Student: The target is a SnoaL-like domain-containing protein from Mycobacterium, possibly just one domain of it: MGRLPVPLPGPVRKAINAVNAGDTRSLLALFTPNTGYVKDWGRKFRGSEAIRSWSNREFIGRHVKLQVATFYLTDEGDTVVIAEVGGFGFKSPCAFTFHVDGELLTNMRTCRY
The starting minibinder is: MNKDKQVRAPPKRTIKFIAEMFYGMIRGMAYRSKRNLSKEEIFEEAESHAVTPYTLIKLKEAQ

Predicted complex (target, then binder):
């Protein structure tokens, strides 16, 4: 018998939808206030303005589009999403790791090539 | 999200093993990008890279 399906956690789904809609305000609102961060290639961007600046430069501002291929949950509260990343004629699967705390994210960790 | 897209979390030992194989590549990429990452940060990046191919293989096996 296979595992019972578990839906993608709400804040993770909302984050992916916000990215695909180019909706920076909605994405930022999903992070825990003052403590939420993005980690990208060893750098942490903590707080709304740091995340906004990073996203405008490297993420939503680059018109990133995510198509979820698969995901899994960990016992530690992480959701790991494997998504095809598109938007500039480049497509490659990447892992995006979200740590969920209730209706919010404490962090999102990206995977670069 | 569709139930067919969820897979089981990969075994931590397996991911760490595969990450060791990616370690040199990630270290080289960090060097070429002029980033001064610690050993721990390089390994964390390597783990992030390791989960993608493993998970996609498991998805195909489940279909």
């Amino acid at each position: 018998m296979g595992r019972l399906p578990v839906p993608l956690p709400g804040p993770v789904r909302k984050a992916i939808n916000a990215v695909n809609a180019g909706d920076t305000r909605s994405l930022l609102a999903l992070f825990t206030p003052n403590t939420g961060y993005v980690k990208d290639w060893g750098r942490k961007f903590r707080g709304s303005e740091a995340i906004r600046s990073w996203s405008n430069r490297e993420f939503i501002g680059r018109h990133v589009k995510l198509q979820v291929a698969t995901f899994y949950l960990t016992d530690e509260g992480d959701t790991v999403v494997i998504a095809e990343v598109g938007g500039f004629g480049f497509k490659s699967p990447c892992a995006f790791t979200f740590h969920v705390d209730g209706e919010l994210l404490t962090n999102m960790r990206t995977c670069r090539y | 999200m569709n139930k067919d897209k969820q897979v089981r979390a990969p075994p931590k030992r397996t991911i760490k093993f595969i990450a060791e194989m990616f370690y040199g590549m990630i270290r080289g990429m960090a060097y070429r990008s002029k980033r001064n990452l610690s050993k721990e940060e390089i390994f964390e990046e390597a783990e992030s890279h390791a989960v993608t191919p493993y998970t996609l293989i498991k998805l195909k096996e489940a279909q």
All structures and binding effects here are computed predictions, not measurements.

Summarise the binding consequence of the binder mutation M29Q.

Tutor: Greatly reduced binding is predicted. M29, in the binder's first helix, lies against the target's W41 and Y113, whereas the variant has no reliable placement on the target. A polar amide probably suits these aromatic rings less well than methionine's flexible, nonpolar chain. The starting sequence remains the working design.

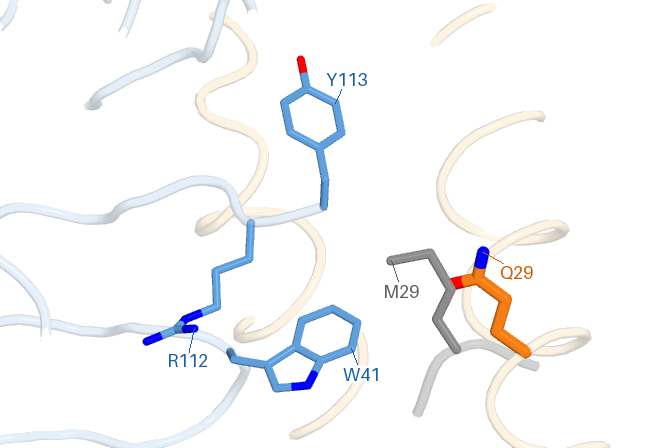
M29Q overlaid on the working design's pose, with the old side chain gray, the new one orange, and target residues W41, R112 and Y113 blue. The close-ups each come from a single predicted structure, whose polar contacts are dashed; a bond that most other predictions lack is treated as absent in the text.

Student: Does A9L tend to improve or spoil binding?

Tutor: It is predicted to spoil it badly. A9, in the loop before the first helix, rests against the target's Y72. With leucine the binding mode becomes uncertain, perhaps because there is room only for a small side chain.

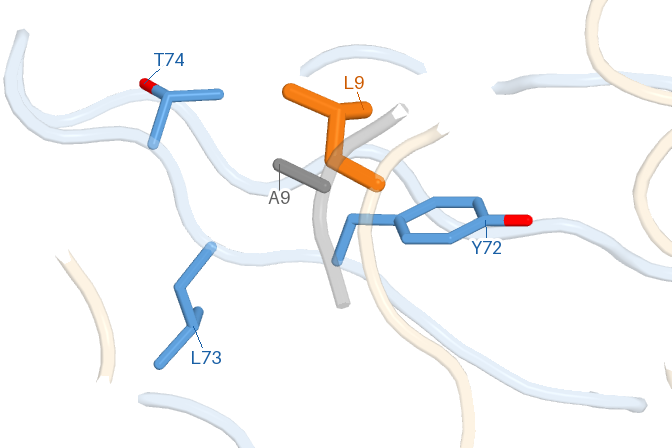
A9L with target residues Y72, L73 and T74.

Student: True or false: L59I would cost the binder some of its binding.

Tutor: True, a large loss is predicted. L59, in the second helix, touches the target's T70, and the variant finds no convincing fit. Isoleucine is just as large and nonpolar but branches nearer the backbone, so shape may matter here.

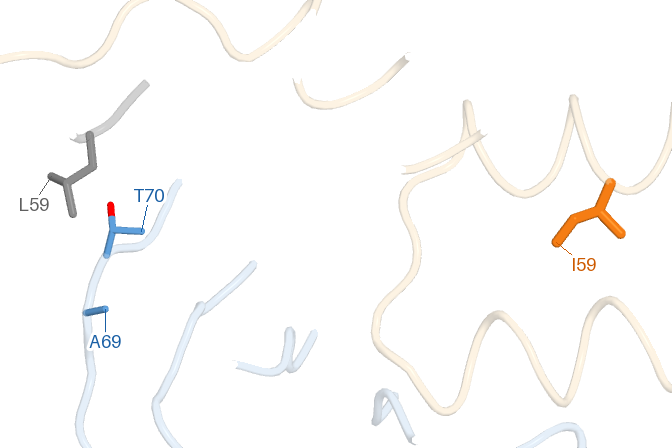
L59I overlaid on the working design's pose, beside target A69 and T70.

Student: Does L37R improve complementarity at the interface?

Tutor: No, predicted binding worsens sharply, leaving no dependable complex. L37, in the loop between the helices, only grazes the target's W41 and G42. So slight a contact doesn't explain the loss, though leucine might help shape the binder's loop.

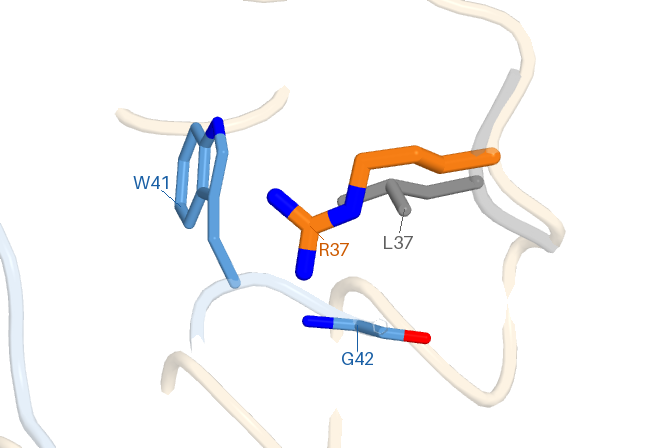
L37R overlaid on the working design's pose, beside target W41 and G42.

Student: What is the binding consequence of E45Y?

Tutor: Much weaker predicted binding. E45, in the second helix, lies against the target's W41. Tyrosine could in principle stack on tryptophan, but the variant has no clear docking position, so the ring may be too bulky here.

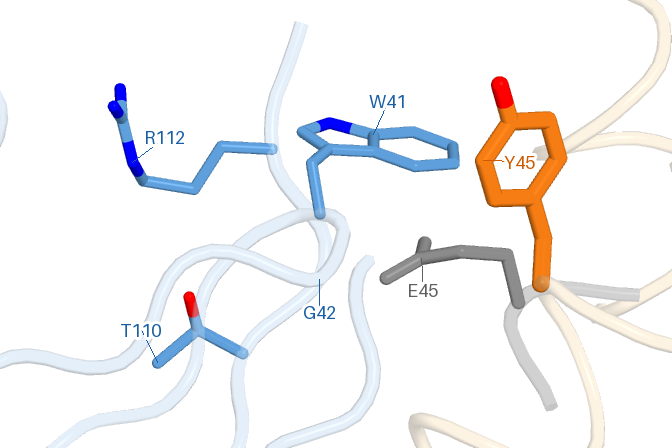
E45Y with target residues W41, G42, T110 and R112.

Student: Is P10W likely to help or harm binding?

Tutor: It is expected to do serious harm. The loop residue P10 sits against the target's Y72, and with tryptophan the modelled arrangement is unreliable. Proline offers a compact surface and a restrained backbone, and either could be what is missed.

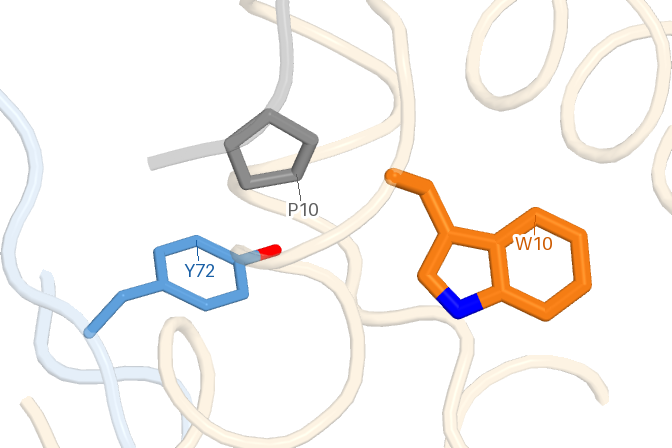
P10W overlaid on the working design's pose, beside target Y72.

Student: True or false: L37H would weaken binding.

Tutor: True, and severely, in the prediction. As with arginine, leucine's glancing contact with the target's W41 and G42 gives way to an uncertain complex. Both replacements are more polar, which suggests this loop position needs nonpolar character.

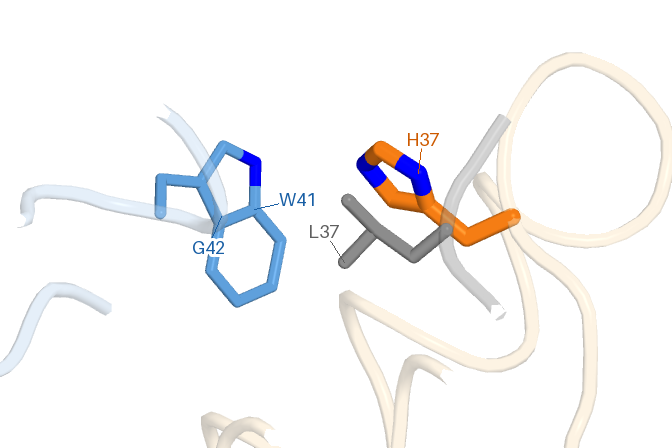
L37H overlaid on the working design's pose, beside target W41 and G42.

Student: Does T52P make for a better fit?

Tutor: No, computed binding is far worse. T52, in the second helix, meets the target's I82 and P93, while the variant cannot be placed with confidence. Proline lacks the backbone NH for helical hydrogen bonding, so it probably distorts the helix.

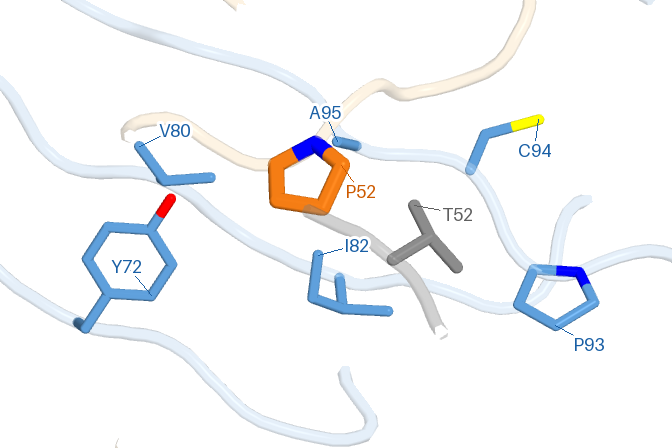
T52P overlaid on the working design's pose, with target Y72, I82, P93 and A95 among the residues drawn.

Student: Summarise what L59K does to binding.

Tutor: Predicted binding falls steeply. Leucine's contact with the target's T70 is replaced by no trustworthy arrangement. Charge may be unwelcome, but uncharged isoleucine also fares badly, so losing leucine's shape is a plausible common cause.

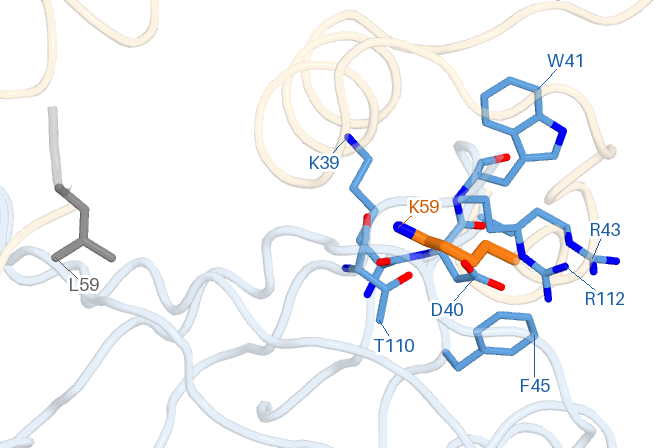
L59K overlaid on the working design's pose, with target K39, W41, R43 and R112 among the residues drawn.

Student: Does K5W tend to improve or spoil binding?

Tutor: It seems to do neither in the prediction. The loop residue K5 hydrogen-bonds to the backbone of the target's V68. Tryptophan trades that for contacts with the target's L4, P5 and F71, while the binder's backbone keeps its hydrogen bonds to T70 and F71. The exchange appears even, and the mutation is not kept.

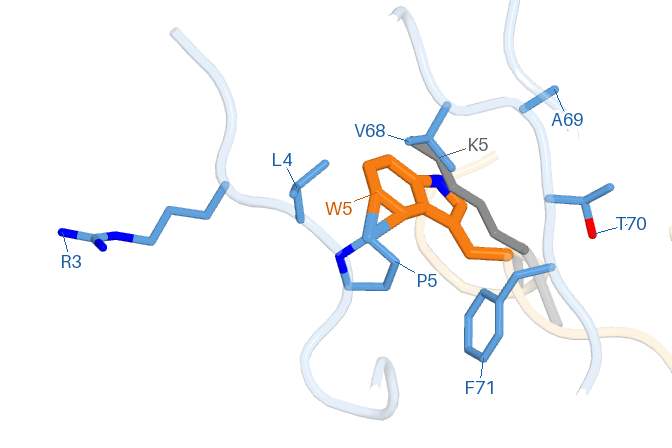
K5W with target residues including L4, P5, V68, T70 and F71.

Student: True or false: K3L would cost some binding.

Tutor: False; predicted binding is retained. Neither lysine nor leucine makes a lasting target contact from this spot near the binder's N-terminus, which probably explains the indifference. K3 stays.

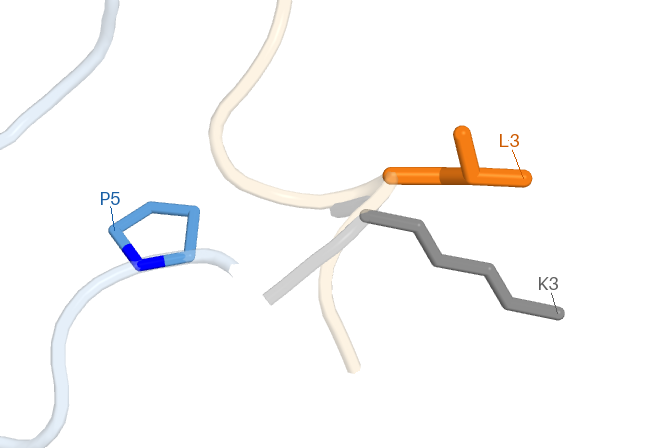
K3L beside target P5.

Student: Does L59V improve complementarity?

Tutor: No, modelled binding worsens greatly, again without a well-defined complex. Valine is shorter and may not reach the target's T70 as leucine does. Together with isoleucine and lysine, it suggests a need for leucine's particular geometry, whether for that contact or for the binder's own helix.

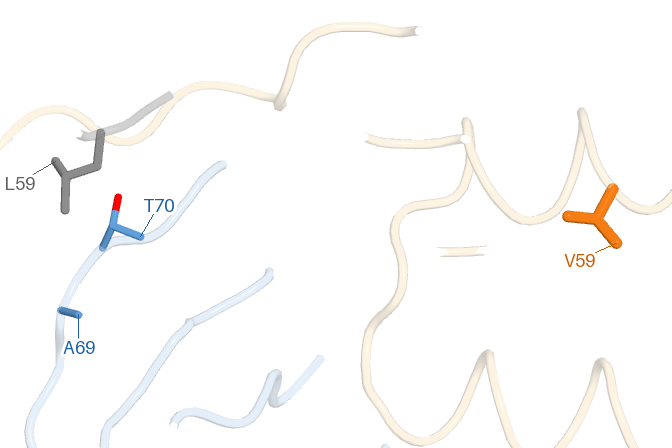
L59V overlaid on the working design's pose, beside target A69 and T70.

Student: What does T55I mean for binding?

Tutor: Essentially unaltered binding is predicted. T55, in the second helix, touches the target's Y72 and I82. Isoleucine keeps only Y72, and the binder's T52 and L56 also lose touch with I82. Any benefit from added nonpolar surface may be offset by that looser fit, so T55 stays.

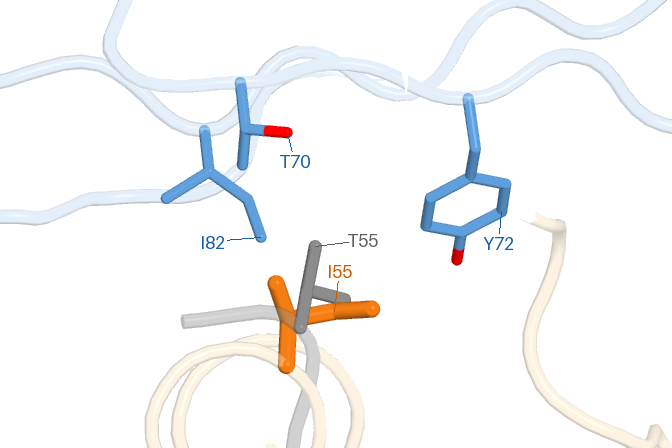
T55I with target residues T70, Y72 and I82.

Student: Would T52V help or harm binding?

Tutor: It is predicted to help greatly. Valine keeps threonine's contacts with the target's I82 and P93 and adds C94 and A95. It has nearly the same shape, with a methyl replacing the hydroxyl, so it probably suits this nonpolar patch without the cost of burying a polar group. Elsewhere, the binder's R35 gains a hydrogen bond to the backbone of the target's W41, while the binder's Q6 loses contact with the target's V6. This variant becomes the working design.

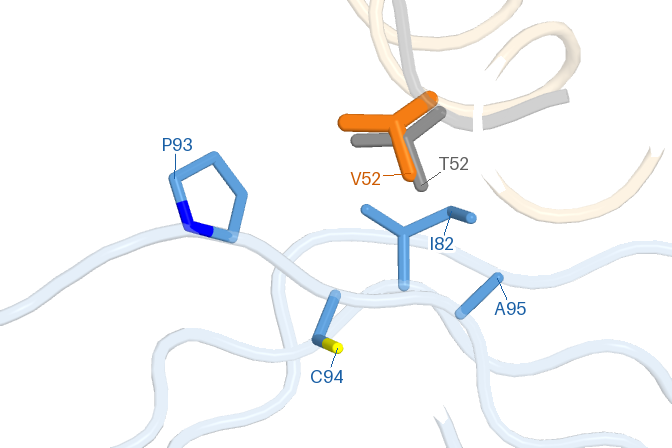
T52V with target residues I82, P93, C94 and A95.

Student: True or false: adding Q6M would lose some binding.

Tutor: False; computed binding holds about level. The loop residue Q6 touches the target's F71, and methionine also reaches the target's V6 and L73. These extra contacts bring no clear gain, so the mutation is left out.

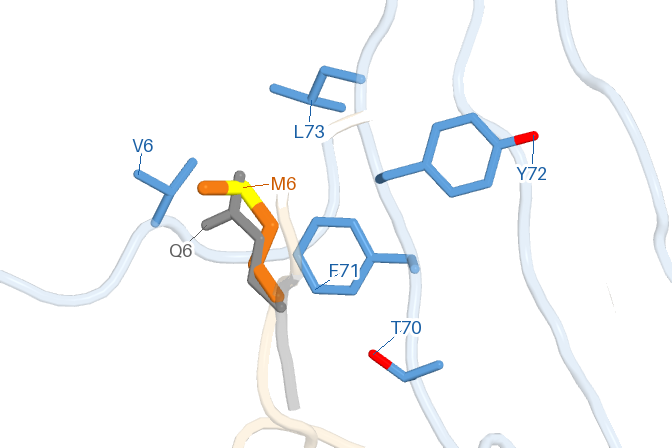
Q6M with target residues including V6, F71 and L73.

Student: Does D4Y improve complementarity at the interface?

Tutor: Yes, predicted binding improves. D4, in the N-terminal loop, has no persistent target contact. Tyrosine nestles against the target's L8, V68 and F71, and its backbone hydrogen-bonds to that of the target's V6. The ring probably anchors the loop on a nonpolar surface ill suited to aspartate.

The binder's K3 now touches the target's V6, and its T55 meets the target's Y72. Against that, the binder's K5 loses its backbone hydrogen bond with F71, and its R8 comes near the target's like-charged R3. D4Y joins T52V in the working design.

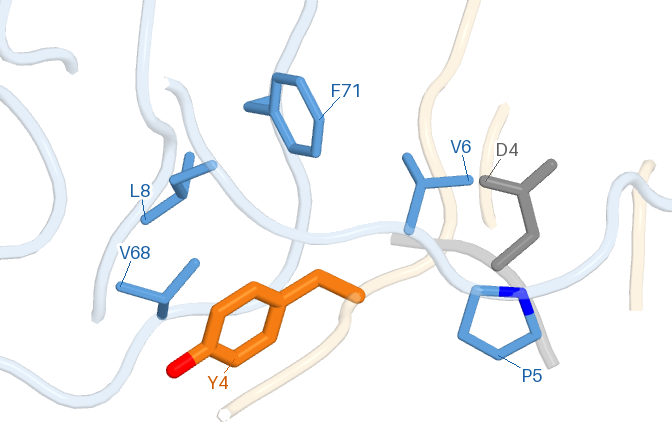
D4Y with the old binder overlaid on the new pose, beside target P5, V6, L8, V68 and F71.

Student: Summarise the effect of E44Q on binding.

Tutor: Little change is predicted. E44, in the second helix, forms salt bridges with the target's K39 and R109. Glutamine keeps just a hydrogen bond to K39, and the binder's T55 slips away from the target's Y72. The charge seems dispensable, perhaps because water competes for these partners. With nothing gained, E44 stays.

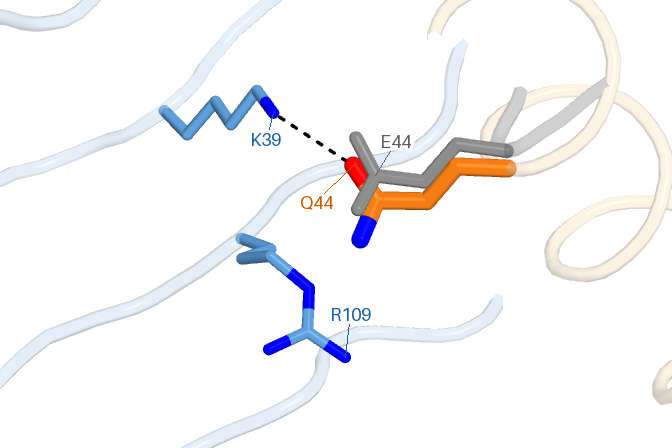
E44Q with target residues K39 and R109.

Student: Does E45V tend to improve or spoil binding?

Tutor: Neither, according to the prediction. Valine keeps glutamate's contact with the target's W41 and adds C111. The binder's M29, S48 and H49 gain contacts with the target's Y113, C111 and W41 respectively, but its R35 loses touch with R43 and its E44 loses the R109 salt bridge. These shifts may cancel, and the mutation is not adopted. Valine's tolerance fits the idea that tyrosine's problem here is bulk.

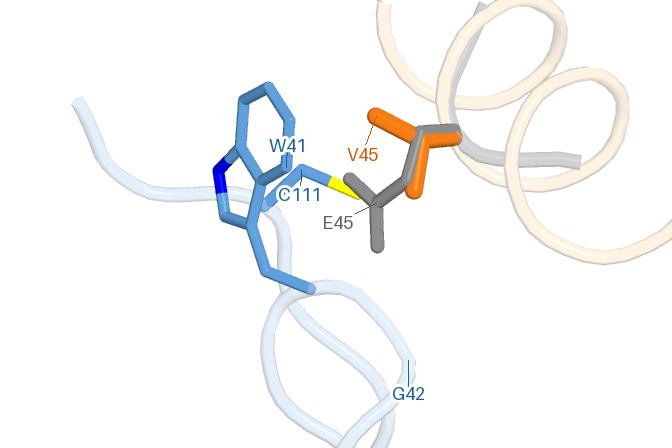
E45V with target residues W41, G42 and C111.

Student: True or false: P10Y would cost the binder some binding.

Tutor: True, predicted binding is reduced. Tyrosine keeps proline's contact with the target's Y72, adds T74 and V80, and makes a backbone hydrogen bond with L73. The binder's V7 and R8 gain contacts too, but its M1 loses the target's P7, and its K3 loses the target's P5 and V6. With tryptophan also faring poorly, I infer that proline holds this loop in a useful shape, so it stays.

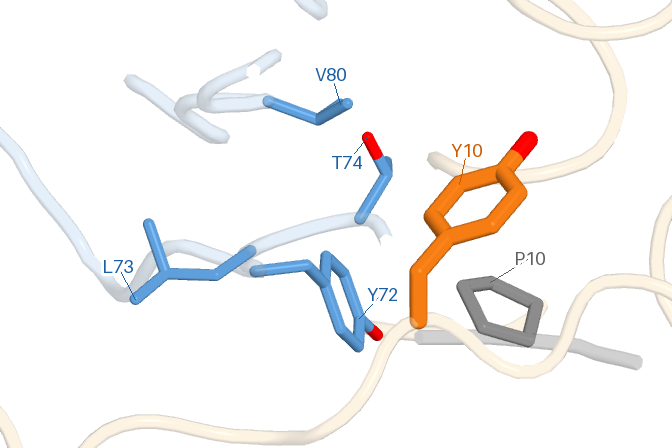
P10Y with target residues Y72, L73, T74 and V80.

Student: Which design is best overall?

Tutor: The one carrying D4Y/T52V, which is predicted to bind far better than the start and has a confidently modelled interface: MNKYKQVRAPPKRTIKFIAEMFYGMIRGMAYRSKRNLSKEEIFEEAESHAVVPYTLIKLKEAQ

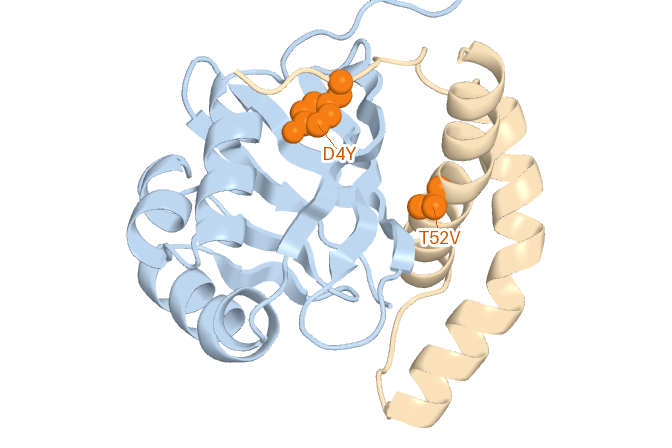
The whole final complex, with the target pale blue, the binder pale orange and the side chains that differ from the start as orange spheres.

Student: So what does this target want from a binder?

Tutor: The predictions favor well-fitted nonpolar side chains in three regions. On the second helix, they favor valine at 52 against the target's I82, P93, C94 and A95, and leucine specifically at 59, beside the target's A69 and T70. The binder's T55 and L56 complete that face.

In the N-terminal loop, they favor tyrosine at 4 against the target's L8, V68 and F71, backbone hydrogen bonds to the target's V6, T70 and F71, and compact A9 and P10 against its Y72. Around the target's W41, they favor keeping the binder's nonpolar M29 and L37, with glutamate or valine at 45.

Binder positions 3, 5, 6, 44 and 55 tolerate the replacements tried, without predicted gain. The predictions argue against bulky residues at 9, 10 and 45, polar ones at 29 and 37, proline at 52, and even similar-looking substitutes at 59. Extra contacts alone do not ensure better predicted binding.